# Tracing a minibinder's interface with a Dyadobacter protein

The starting design was an 89-residue minibinder modelled with its last three strands against a carboxypeptidase regulatory-like domain-containing protein from Dyadobacter. All structures and binding changes described here were computed, and none was confirmed by measurement.

Target sequence: MLLCSCIEDRTTIIFGRVVDQNQQPVDSIMIVVTGSKSLHAIPLTQTFSGKDGEYQINMDVEKNYVMLNVNIPPYSIGNPKLYTRYKVSKTQKNGQQINTCCFADIGKKTQWDFELGPK

Starting binder: GLLYEFVDENNDVRVELYDDGDNLLVKVYWKGETYTFTVDPRAFVNPDVDPDAKDYDIQVQSSDDGDVLLVQVYHIGTDPKYNFFIPRQ

At the centre, binder Q59 and Q61 hydrogen-bonded to the target backbone. To one side, binder Y74 lay against the target's P73-P74-Y75 loop; to the other, binder D64 formed a salt bridge with target K93. Binder N83 and F85 paired backbone to backbone with target A41 and L39.

Each variant was built on the best design so far, called the incumbent, and compared with it.

## 1. Q59E/Y74F

The predicted binding outcome for Q59E/Y74F, relative to the starting design, was a loss. Binder Q59 had hydrogen-bonded to the backbone of target I72, and binder Y74 to target N71. Glutamate lacks glutamine's amide donor and phenylalanine lacks the hydroxyl, so either bond could have suffered, but the variant could not be placed reliably on the target.

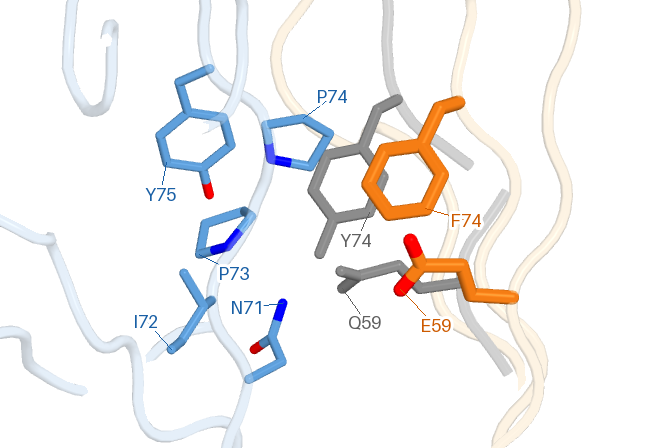
Q59E/Y74F beside target N71 through Y75, with old side chains gray, new ones orange and target residues blue. In every panel, a dashed line is a polar contact in that particular model; only those that persist from model to model count as bonds in the text.

## 2. Y56K/D57F

Y56K/D57F was likely a setback for modelled binding. On strand 5, binder Y56 had made no consistent contact, while D57 had rested against target P74 and Y75. With no dependable model of the new complex, neither replacement could be singled out.

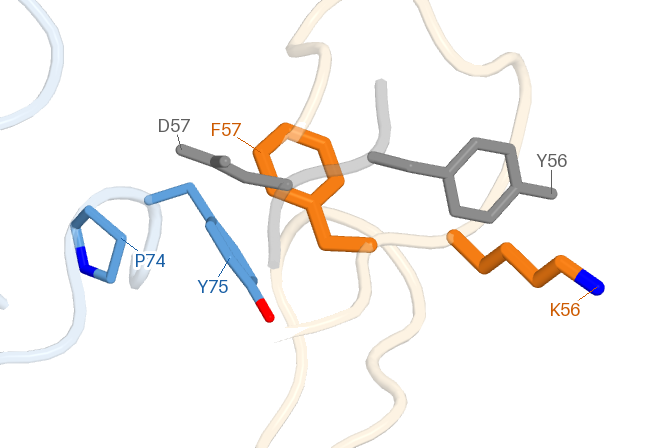
Y56K/D57F with target P74 and Y75.

## 3. D79L/F84R

Variant D79L/F84R had higher predicted affinity and became the incumbent. Binder loop residue D79 had only grazed target M30 and S76, whereas leucine settled against target Y75, a reasonable match of hydrocarbon to aromatic ring. Binder position 84 brushed target L39 before and after. Elsewhere, binder N11 gained a hydrogen bond to the backbone of target N99, while binder N83 lost its pairing with target A41. Neither replacement was tested alone, so the credit could not be divided.

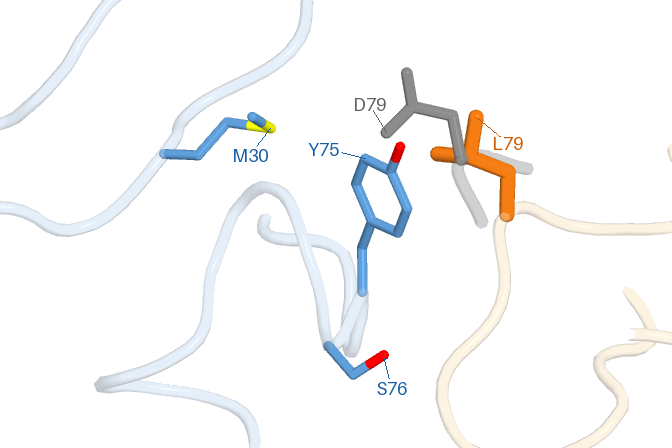
D79L with target M30, Y75 and S76.

## 4. I76A

I76A made the binder bind far better in the prediction, and it was carried forward. The loop isoleucine had leaned on target Y83, while alanine only skimmed that ring and target S76. Binder D55 now lay against target Y83 and hydrogen-bonded to it, and binder Q59 gained a bond to target N71. Trimming the branched side chain may have let neighbouring groups fit more closely.

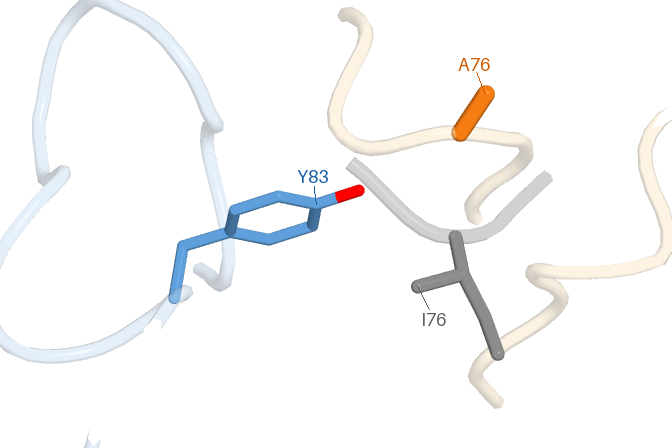
I76A beside target Y83.

## 5. D55E/S63P

Computed affinity for D55E/S63P showed a steep decline from the incumbent. Both loop positions kept their partners: binder E55 still bonded to target Y83, and binder P63 still met target F103. Only the contact between binder F85 and target G35 disappeared. A longer acid or a stiffer backbone might have carried a cost, but the contacts did not explain so large a drop.

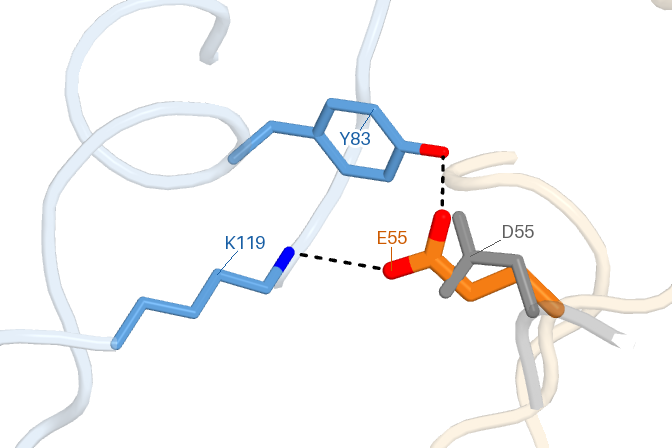
D55E with target Y83 and K119.

## 6. A76I/P80Y

Against the target, A76I/P80Y was predicted to perform worse than the incumbent. The restored isoleucine bonded through its backbone to target S76, while tyrosine gave up binder P80's faint contact with target Y75. Binder D55 and L79 also stopped packing against target Y83 and Y75, respectively, suggesting that the altered loop sat less snugly.

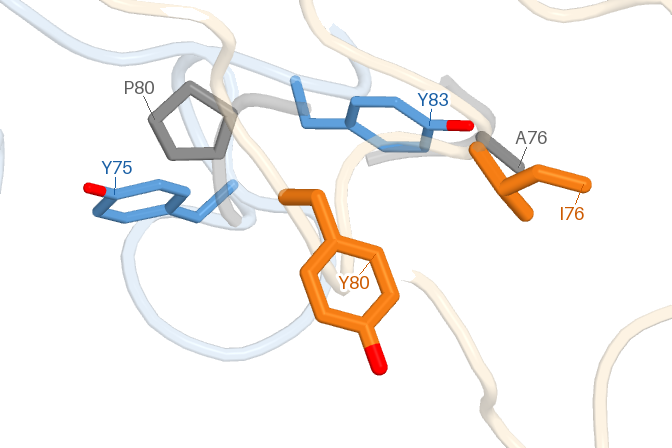
A76I/P80Y with target Y75 and Y83.

## 7. V68D/Y74I

For V68D/Y74I, the modelled binding outcome was a large loss against the incumbent. On strand 6, binder V68 had touched target M67 and F103; aspartate kept only F103 and put a charge beside a nonpolar patch. Binder Y74 had spanned target P73, P74 and Y75 and bonded to N71, whereas isoleucine reached only P74. Either change could plausibly have hurt.

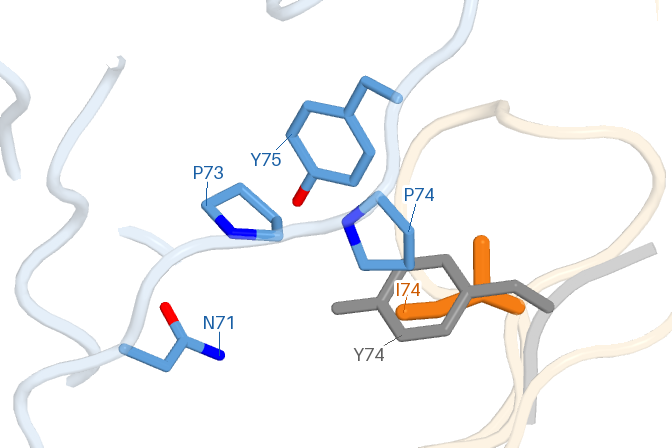
Y74I with target N71, P73, P74 and Y75.

## 8. P80R

P80R was likely a setback, according to the calculation. Binder P80 had scarcely reached target Y75, and arginine found no lasting partner. Other contacts shifted: binder G77 lost its backbone bond to target S76, and target N71 bonded to binder Q61 in place of Q59 and Y74. Because proline restricts the backbone, its role may have been to shape the loop.

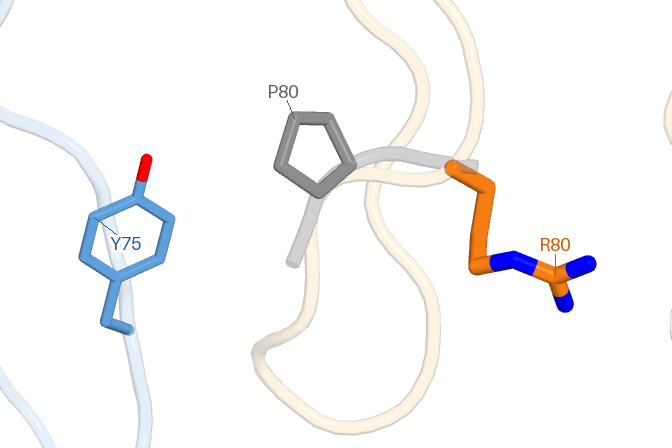
P80R near target Y75.

## 9. Y74F/R84L

Variant Y74F/R84L had much lower predicted affinity than the incumbent. Phenylalanine stayed against target P73 and P74 but lost target Y75 and, lacking a hydroxyl, the bond to target N71. Binder R84 had lain along target H40, while leucine merely grazed target L39. Binder N11 and D64 also lost hydrogen bonds to target N99 and T100, so the disturbance extended beyond the replaced residues.

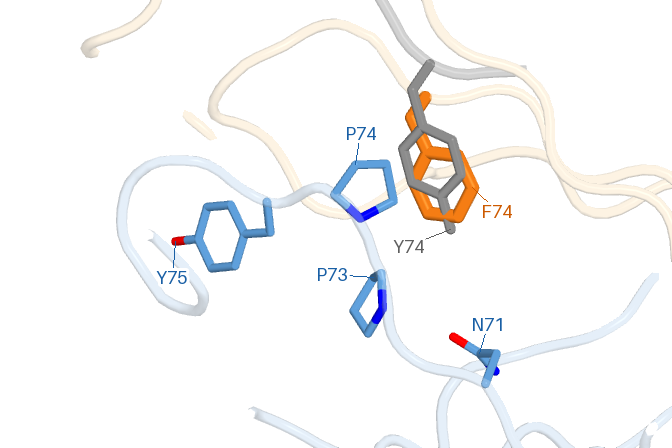
Y74F with target N71, P73, P74 and Y75.

## 10. D64Y/A76P

D64Y/A76P was expected to make the design bind far worse. Binder D64 had supplied the salt bridge to target K93 and a hydrogen bond to target T100, while binder A76 had made only glancing contact. Tyrosine removed the charge, and proline may have distorted the other loop, but the resulting complex was too uncertain to check either idea.

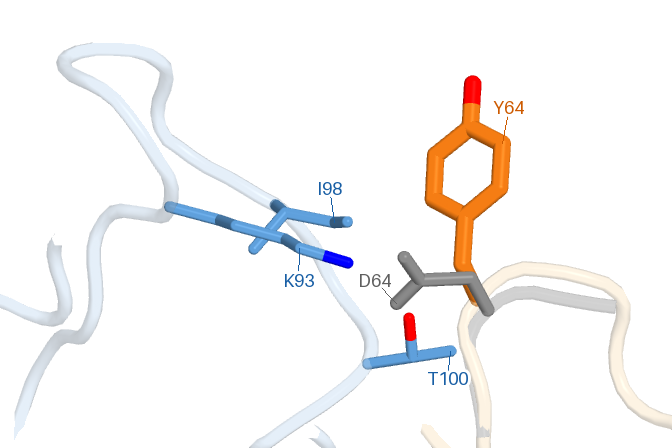
D64Y with target K93, I98 and T100.

## 11. D55I/G77N

Predicted affinity for D55I/G77N declined sharply from the incumbent. Isoleucine gave up both the hydrogen bond and the packing that binder D55 had made with target Y83. Binder N77 still bonded to target S76, but without glycine's backbone pairing. Glycine permits unusual backbone angles, which that pairing may have needed, although the two replacements' effects were not separated.

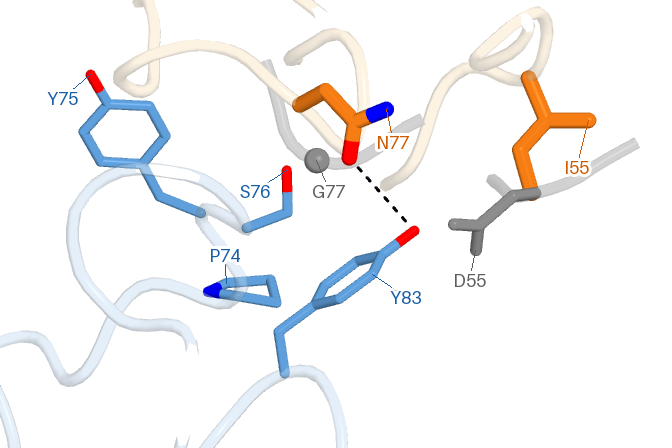
D55I/G77N with target P74, Y75, S76 and Y83.

## 12. Q59A/Q61S

In the model, Q59A/Q61S performed far worse against the target than the incumbent. Alanine lost binder Q59's bonds to target N71 and the I72 backbone. Serine kept a bond to target N69 and touched F103, but lost binder Q61's bonds to the backbone of target V70 and C102, along with its packing against C101 and C102. These strand 5 positions seemed to need glutamine's reach.

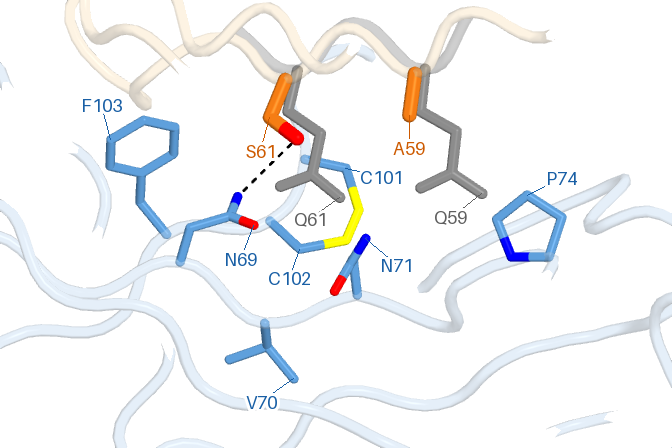
Q59A/Q61S with target N69, V70, N71, P74 and C101 through F103.

## 13. F6Y/H75Y

The computed binding outcome for F6Y/H75Y was a gain, making this variant the incumbent. Neither binder position 6, on strand 1, nor binder position 75, on strand 6, held a steady target contact before or after. Binder Q59 and Y74 even lost their bonds to target N71. The contacts did not explain the gain; an effect on the binder's own fold was one possibility.

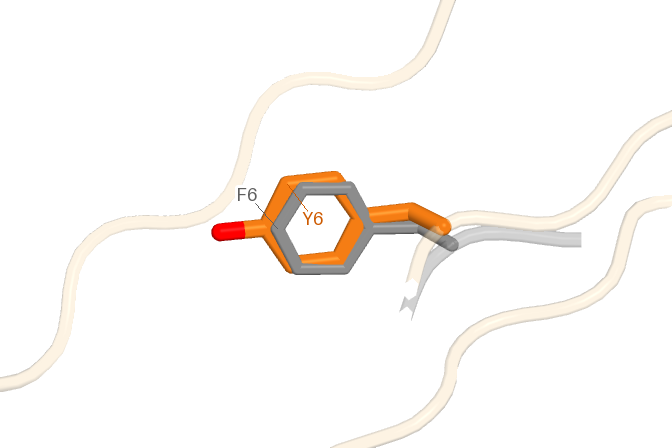
F6Y on the binder, with no target residue near enough to draw.

## 14. L79I/N83G

L79I/N83G was likely a setback for predicted binding. Isoleucine preserved the contact with target Y75. On strand 7, glycine kept the backbone pairing with target A41, which the incumbent had regained, but lost asparagine's additional bond and packing there. Binder N10 and N11 also let go of target N99. Glycine may have loosened the strand, though its effect was not isolated.

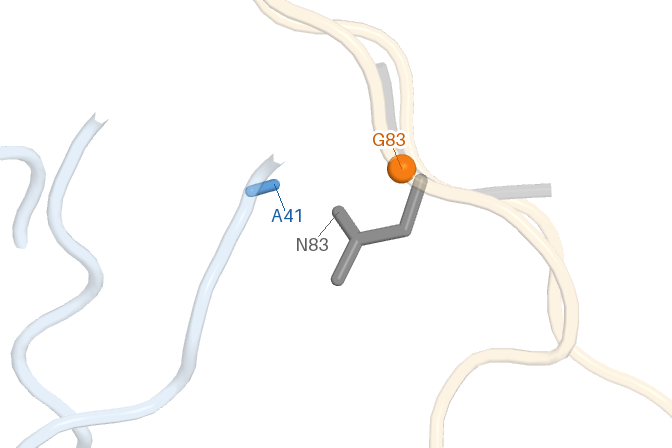
N83G beside target A41.

## 15. Y74I/R84Y

Variant Y74I/R84Y had far lower computed affinity than the incumbent. Binder Y74 had covered target P73 through Y75, while binder R84 had rested against target L39 and H40 and bonded to the L39 backbone. Both patches were put at risk, but no trustworthy arrangement emerged to show what the new side chains did.

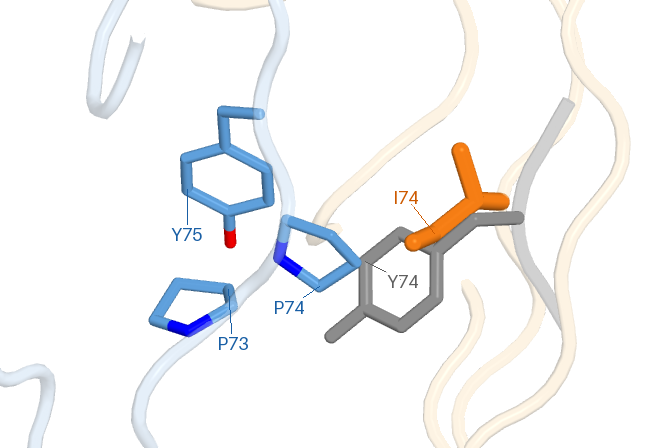
Y74I with target P73, P74 and Y75.

## 16. V68R/Y74L

V68R/Y74L was predicted to make the design bind far worse. Arginine retained valine's contacts with target M67 and F103, but brought a charge to that greasy surface. Leucine touched only target P74, where tyrosine's broad ring had also met P73 and Y75. Binder D55 and D57 lost their holds on target Y83 and P74 as well. The incumbent stayed.

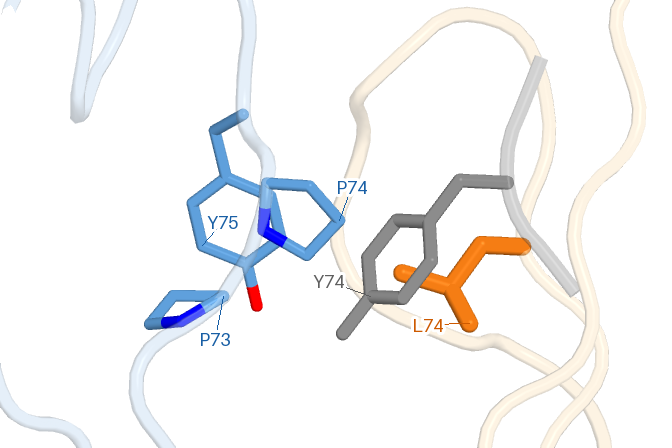
Y74L with target P73, P74 and Y75.

## The final design

The best design combined F6Y/H75Y/I76A/D79L/F84R, from variants 3, 4 and 13. It was predicted to bind far better than the start, with a confidently modelled interface.

Final binder: GLLYEYVDENNDVRVELYDDGDNLLVKVYWKGETYTFTVDPRAFVNPDVDPDAKDYDIQVQSSDDGDVLLVQVYYAGTLPKYNRFIPRQ

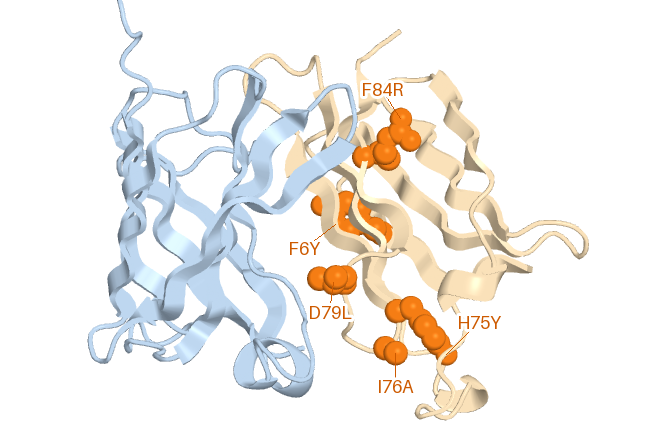
The whole final complex, with the target pale blue, the binder pale orange and side chains that differ from the start as orange spheres.

## What this target wants from a binder

The predictions favored long, neutral hydrogen-bonding side chains at binder positions 59 and 61, aspartates at 55 and 64 facing target Y83 and K93, and a compact nonpolar residue at 68. Tyrosine suited binder position 74: every variant that replaced it fared worse, though each carried a second change. On strand 7, binder N83, R84 and F85 held target L39 through A41, with F85 packing widely but never being varied.

In the binder loop facing target Y75, S76 and Y83, the clearest preferences were for small alanine at 76 and proline at 80, each tested alone. Support for binder G77, L79 and R84, and for the noncontacting Y6 and Y75, came only from paired replacements. With that same caution, the predictions argued against shortening the central glutamines, placing charge beside target M67 and F103, or trading the ring at binder position 74 for an aliphatic side chain.